This site on the universal stress protein UspA from Photobacterium poses a problem of mixed chemistry. Its helices and loops are rich in glutamate, with lysines, arginines and hydrophobic side chains in between. A binder has to cover the nonpolar surface without burying charges that have no partner.

Target sequence: MFSKIMVPVDLRHEEQLTKSLDVVAKLAKVYGSKVVFVGVSLAAPTEISRNPEEYKAKLALFTQEQSDLHNIDAESHPIFSVDPTADLNKKLLDAIDEIGADLILMATHIPNVSDYIFANHGNYISDHADISVFLVRG

Starting nanobody: ELQLVESGGGLVQAGGSLTVSCAASGRGFSTYRLGWSRQAPGKERELVAVISTKGLAAYADTVKGRFTISRDNAKNTLYLQMNSLKPEDTAMYYCAADRLYGDLGDYWGQGTQVTVSG

A model of the two together, with the target as the first chain:
Amino acid sequence: MFSKIMVPVDLRHEEQLTKSLDVVAKLAKVYGSKVVFVGVSLAAPTEISRNPEEYKAKLALFTQEQSDLHNIDAESHPIFSVDPTADLNKKLLDAIDEIGADLILMATHIPNVSDYIFANHGNYISDHADISVFLVRG
Amino acid sequence: ELQLVESGGGLVQAGGSLTVSCAASGRGFSTYRLGWSRQAPGKERELVAVISTKGLAAYADTVKGRFTISRDNAKNTLYLQMNSLKPEDTAMYYCAADRLYGDLGDYWGQGTQVTVSG
Repeated sequence: MFSKIMVPVDLRHEEQLTKSLDVVAKLAKVYGSKVVFVGVSLAAPTEISRNPEEYKAKLALFTQEQSDLHNIDAESHPIFSVDPTADLNKKLLDAIDEIGADLILMATHIPNVSDYIFANHGNYISDHADISVFLVRG
Repeated sequence: ELQLVESGGGLVQAGGSLTVSCAASGRGFSTYRLGWSRQAPGKERELVAVISTKGLAAYADTVKGRFTISRDNAKNTLYLQMNSLKPEDTAMYYCAADRLYGDLGDYWGQGTQVTVSG
């Protein structure tokens, strides 16, 4: 059960994800799960040239840090979105299939963070995903 | 505040090796994630390598196996060892420090020129 857990992460707010990262680490140990951190880059042309190689490297290093900290089997999966209000739900659902995940775990309702990229996507994902959905409040 | 100054650039023949350094002044060096980026004339700046506060490293595909990033928190210094240099490695090399991986480079140095001939 839960052989591959997809975890969307917003690297701009990684300090605010401590609770959800602890939850997924404990689930992964209980079920022997692989964790896949799905990072979404909001690279606009005017940001300091967020080239895909840079984002991939930063997400990979974040993933290695979590794997070492929690002793879990983790890998990274970058996504690039120019307009998340238009395409992020679809990209997340597509990533579930590409990864072959059987659980998606998302942080929601992060206090005092107004620009959290996944703030308005948890309900849509839970309504439309064909796999188990775990929403971590707070 | 953190201030970064790169050094060690120069002219080197293709196939050669060179180490560039980044000296930091200010407090809190050990709490920053660090990296090297480069910019060739007429091209966009591109990431070369990043290193975590605990020394875990990741590299751009174009330099994997040839370049090694390291940090010495006691000396407030970041290093990039470059081996098997190619003419396409010719660029201005910049060090950067970030508190979070999603940051846009909280602090940047002025750069050091690396030129690979042949």

All structures and binding outcomes here are computed predictions, not laboratory measurements. Numbering is sequential along each chain, without an antibody scheme. Every mutation is in the binder, and each variant is built on and compared with the working design, the best one so far.

## Variant 1

What does S52K+Y101L do to the starting design?

Result: Predicted affinity decreases. Beforehand, binder S52 in CDR2 rests against target L61 and E65, while binder Y101 in CDR3 lies among target K58, L61, F62 and E65. The variant has no reliable pose, so contacts cannot show which mutation is responsible.

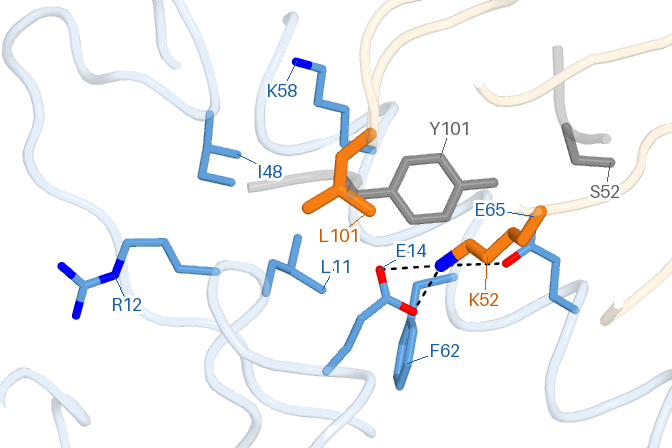
S52K+Y101L is shown with old side chains gray, new ones orange, and target residues, including E14, K58, F62 and E65, blue. Each close-up shows one of several predicted models, with close polar atoms joined by dashes; the discussion ignores those that don't recur across predictions.

## Variant 2

How does T53Y+A57H fare in CDR2?

Result: Predicted affinity decreases. Binder T53 only grazes target E65, as binder A57 does target L61 and Q64. Rings may be too bulky here, but the modelled complex is too uncertain to tell.

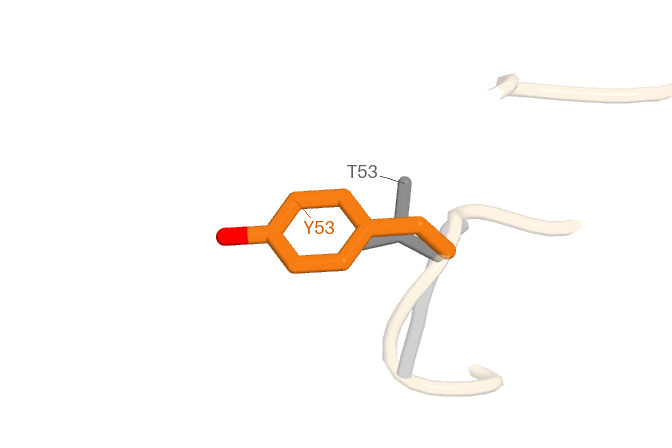
T53Y is overlaid on the earlier pose, with no target residue close enough to draw.

## Variant 3

What follows from R33A in CDR1?

Result: The mutation decreases predicted affinity. Binder R33 forms salt bridges with target E14 and E65. Alanine has neither the charge nor the reach for them, which probably explains why no clear pose emerges.

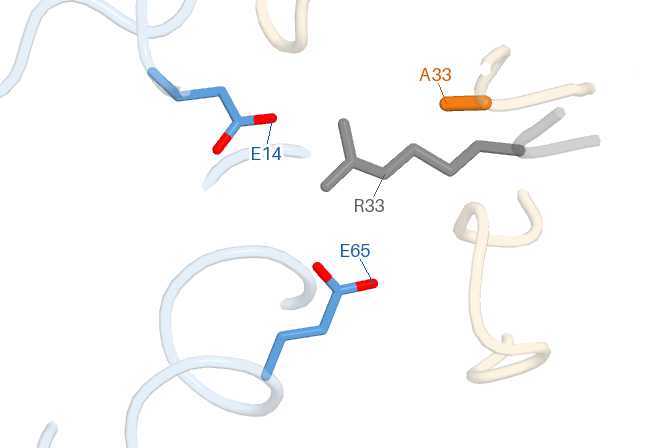
R33A appears beside target E14 and E65.

## Variant 4

What about R33N+S52W?

Result: Predicted affinity decreases, and the binder's placement is uncertain. Neutral asparagine cannot replace the salt bridges to target E14 and E65, and tryptophan may crowd target L61, where serine fits.

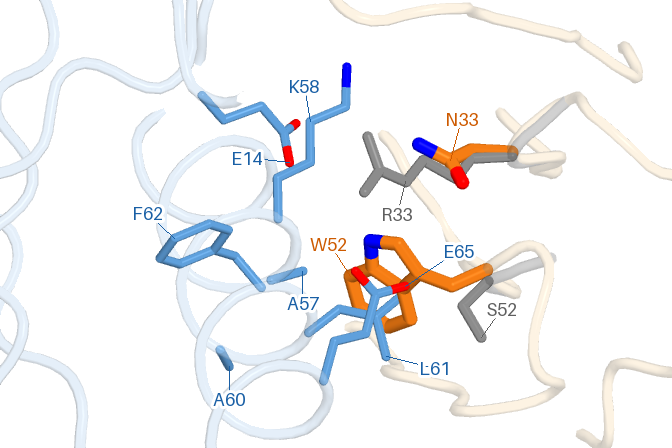
R33N+S52W is overlaid on the earlier pose near target E14, L61 and E65.

## Variant 5

What does Y101L do alone?

Result: Predicted affinity increases greatly, and Y101L joins the working design. Leucine keeps the backbone hydrogen bonds with target E14 and K58 and the packing on target K58 and F62. It gives up tyrosine's contacts with target L61 and E65, including the hydrogen bond to E65. Elsewhere, binder A57 gains a backbone hydrogen bond with target Q64, and binder D98 loses its salt bridge to target K58.

A smaller hydrophobic side chain may let the binder seat better. The comparison also points to S52K as the liability in variant 1.

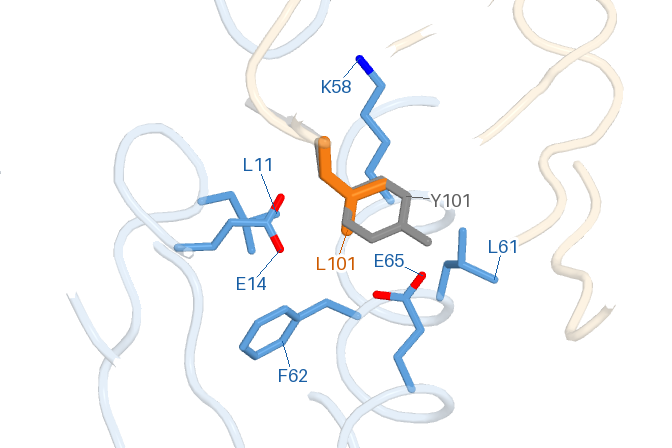
Y101L is shown among target E14, K58, L61, F62 and E65.

## Variant 6

How does the working design respond to L56F+G102P?

Result: Predicted affinity decreases sharply, with no dependable pose. Binder L56 lies along target Q64, E65 and D68, while binder G102 brushes target L11 and R12. The aromatic ring may fit poorly, or proline may distort CDR3.

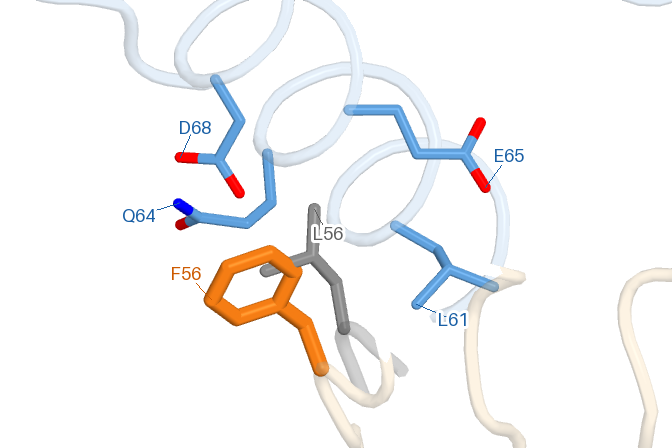
L56F appears with target L61, Q64, E65 and D68.

## Variant 7

What is the effect of A58L+L101K?

Result: There is a large decrease in predicted affinity. Binder A58 sits against target A57 and L61, and binder L101 against target K58 and F62. Added bulk at the former or positive charge at the latter could be the cause, though the pose is unresolved.

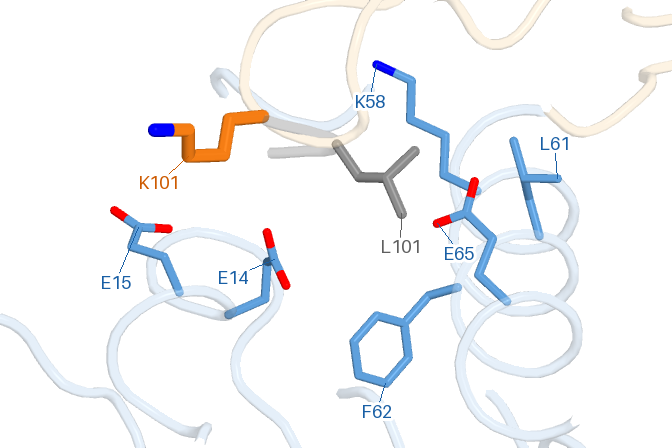
L101K is shown near target E14, K58, F62 and E65.

## Variant 8

What happens with the opposite charge, L101E?

Result: Predicted affinity again decreases steeply, and no convincing pose forms. Glutamate could in principle pair with target K58, but leucine's nonpolar packing against that residue and target F62 seems to matter more.

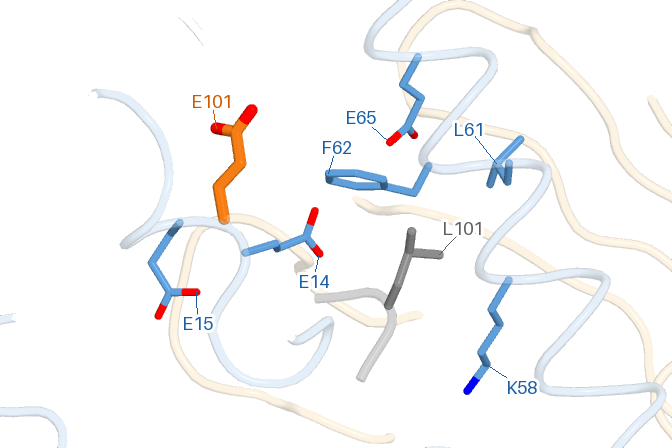
L101E is overlaid on the earlier pose near target E14, K58, F62 and E65.

## Variant 9

Where does A57T+D103P lead?

Result: Predicted affinity decreases greatly. In the working design, backbone hydrogen bonds link binder A57 to target Q64 and binder D103 to target K58. Branched threonine or rigid proline may upset that geometry, but there is no trustworthy pose to check.

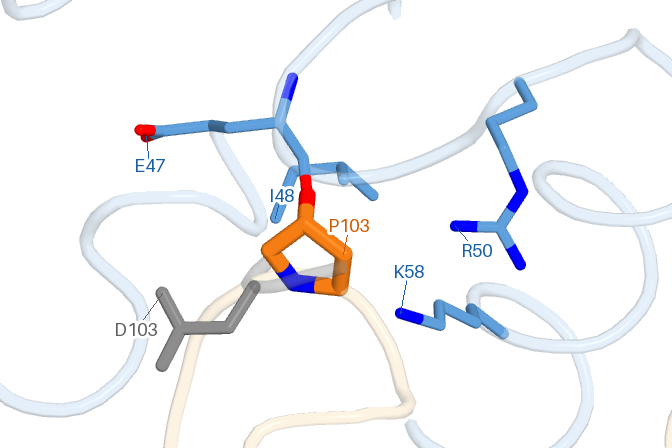
D103P appears with target E47, I48, R50 and K58.

## Variant 10

How does V50S+I51F compare?

Result: The pair strongly decreases predicted affinity and leaves the pose in doubt. Binder V50 packs against target L61, which binder I51 only skims. Serine probably weakens this hydrophobic contact, and phenylalanine may disturb CDR2.

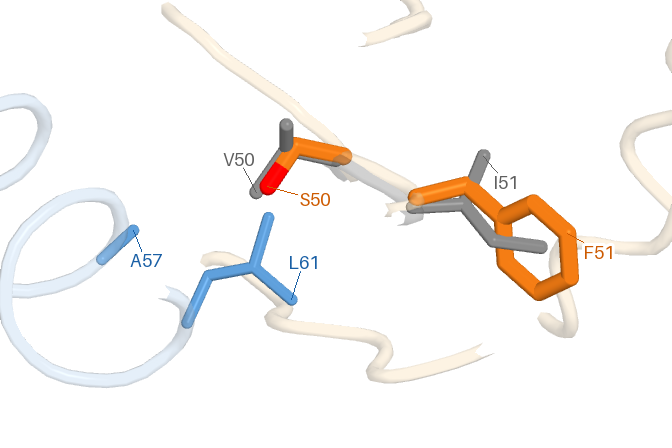
V50S+I51F is overlaid on the earlier pose beside target A57 and L61.

## Variant 11

What does K54Y do in CDR2?

Result: Predicted affinity decreases sharply, and the binder cannot be placed reliably. Binder K54 forms a salt bridge with target D68 in the working design. Tyrosine removes the positive charge, a plausible cause.

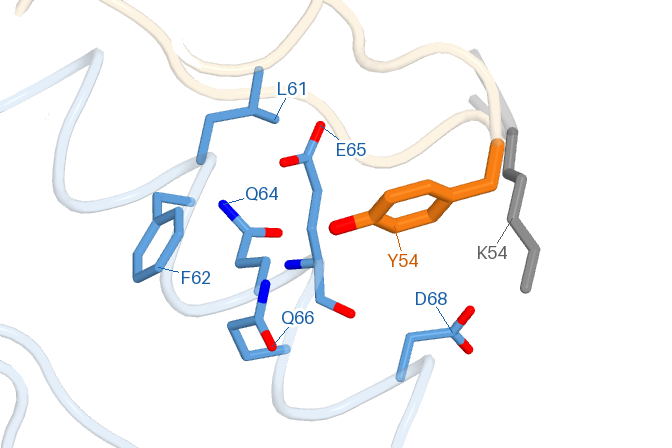
K54Y is overlaid on the earlier pose near target Q64, E65 and D68.

## Variant 12

What comes of the aromatic pair R33W+S52Y?

Result: A large decrease in predicted affinity follows, without a settled pose. Tryptophan cannot make arginine's salt bridges to target E14 and E65, and tyrosine may be too large for serine's place beside target L61.

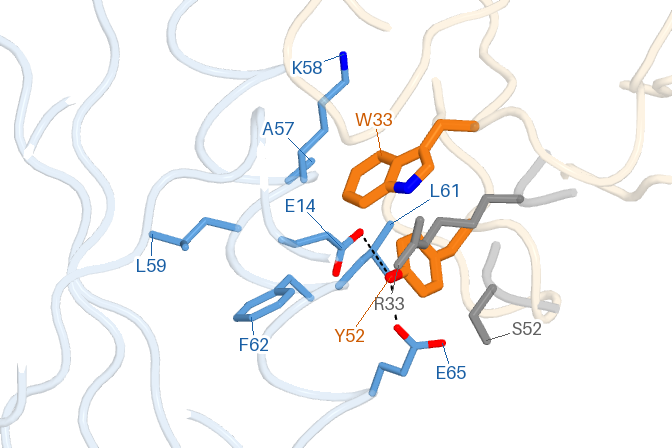
R33W+S52Y is shown with target E14, L61 and E65.

## Variant 13

How does G102E+D103K fare in CDR3?

Result: Predicted affinity increases, and both mutations are carried forward. Where glycine made only glancing contact, binder E102 packs against target R12 and has a backbone hydrogen bond with target K58. Binder position 103 loses its own such bond and now scarcely reaches that lysine.

Target K58 also gains packing from binder L47 and a backbone hydrogen bond with binder L104, while binder L100 loses its packing on target E15. The rearrangement around target K58 may explain the gain, but neither mutation is tested alone.

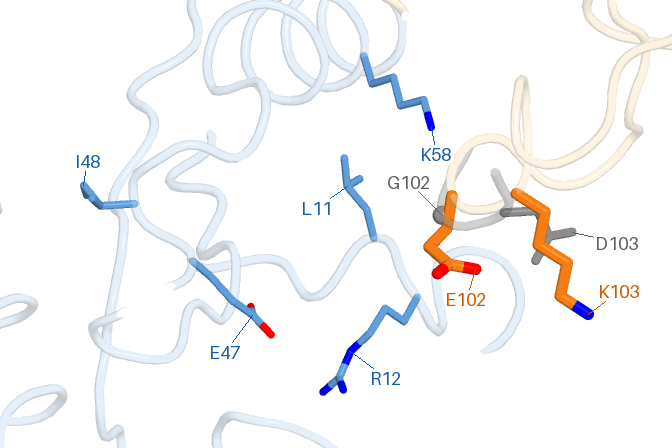
G102E+D103K appears with target L11, R12, E47, I48 and K58.

## Variant 14

What happens with R33K+L104E?

Result: Predicted affinity decreases greatly, and the pose is uncertain. Lysine keeps the charge of binder R33, but may not span target E14 and E65 as arginine's broad tip does. Glutamate could also unsettle the backbone hydrogen bond between binder L104 and target K58.

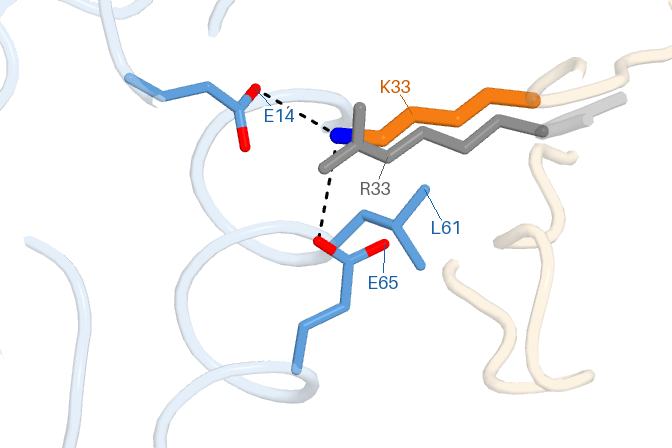
R33K is shown beside target E14, L61 and E65.

## Variant 15

What does D98L+G105P do in CDR3?

Result: Predicted affinity increases, and the pair enters the working design. Neither position touches the target steadily before or after, so direct contacts do not explain the gain. A change in loop shape might: binder L100 gains packing on target E14 and E15, and binder E102 on target L11, although binder L104 loses its backbone hydrogen bond with target K58.

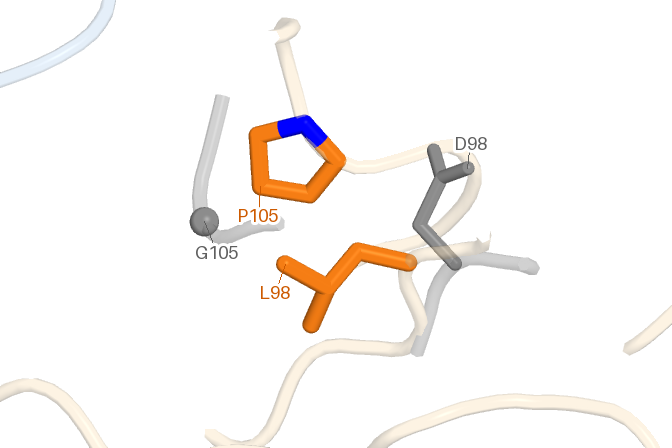
D98L+G105P is shown with the old binder overlaid on the new pose and no target residue close enough to draw.

## Variant 16

How does I51Y+A58L compare?

Result: Predicted affinity decreases steeply. Binder Y51 lacks isoleucine's light touch on target L61, and binder L58 still meets target A57 and L61 but loses target A60. Binder L47 no longer packs against target K58, and binder A57 loses its backbone hydrogen bond with target Q64. The added bulk may shift the binder, outweighing the relief of a like-charge contact between binder D61 and target E53.

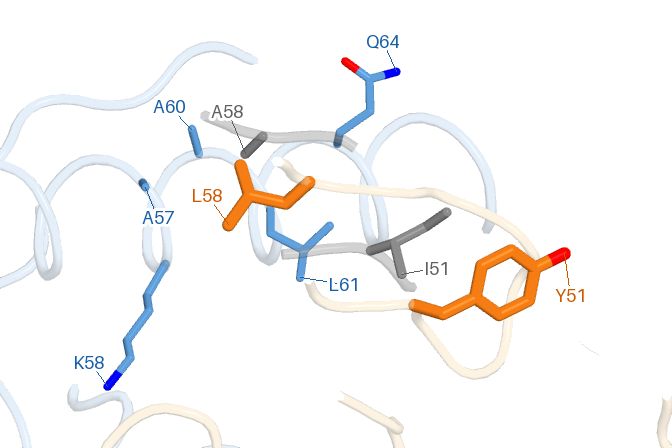
I51Y+A58L appears with target A57, K58, A60, L61 and Q64.

## Variant 17

What is the effect of I51P?

Result: Predicted affinity decreases greatly, with no reliable pose. Binder I51 hardly touches target L61, so lost contact explains little. Proline lacks a backbone NH and may disrupt the strand leading into the CDR2 loop.

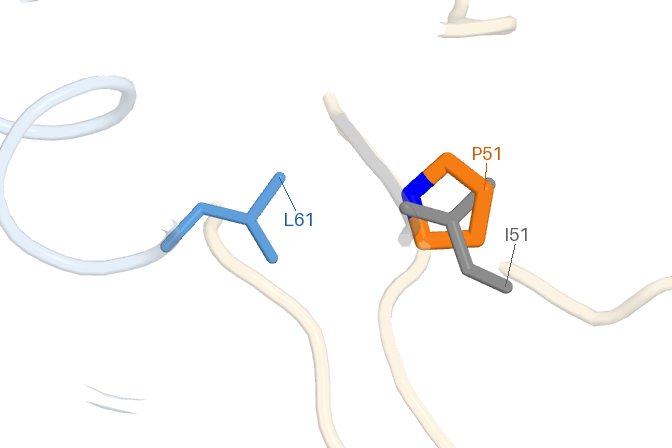
I51P is overlaid on the earlier pose beside target L61.

## What the predictions favor

The best design is variant 15, which carries D98L+Y101L+G102E+D103K+G105P. Its predicted affinity is far above that of the start, and its interface is modelled with confidence.

Final sequence: ELQLVESGGGLVQAGGSLTVSCAASGRGFSTYRLGWSRQAPGKERELVAVISTKGLAAYADTVKGRFTISRDNAKNTLYLQMNSLKPEDTAMYYCAALRLLEKLPDYWGQGTQVTVSG

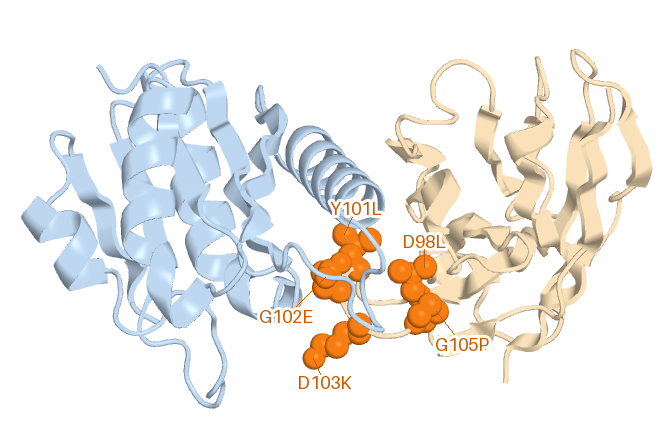
The final complex shows the target in pale blue and the binder in pale orange, with side chains that differ from the start as orange spheres.

The predictions favor well-placed charges around compact hydrophobic contacts. Binder R33 pairs with target E14 and E65. Binder E102, in the final model, forms a salt bridge with target K58, hydrogen-bonds to target S49 and packs against target L11, R12, I48 and Y55. In the framework, binder E44 and D61 pair with target R50 and K56, respectively. Lysine is favored over tyrosine at binder position 54, although its salt bridge is not among the final contacts.

At binder position 101, against target K58 and F62, leucine is preferred to tyrosine or glutamate. Modest side chains at binder V50, S52 and A58 surround target L61, while binder L47, L56, L100 and L104 extend the packing.

The predictions argue against replacing binder R33, putting a charge at binder position 101, or adding bulk to CDR2 near target L61, though much of this evidence comes from paired mutations. Proline depends on position: the favored binder carries it at 105, whereas variants with it at 51, 102 or 103 have much lower predicted affinity.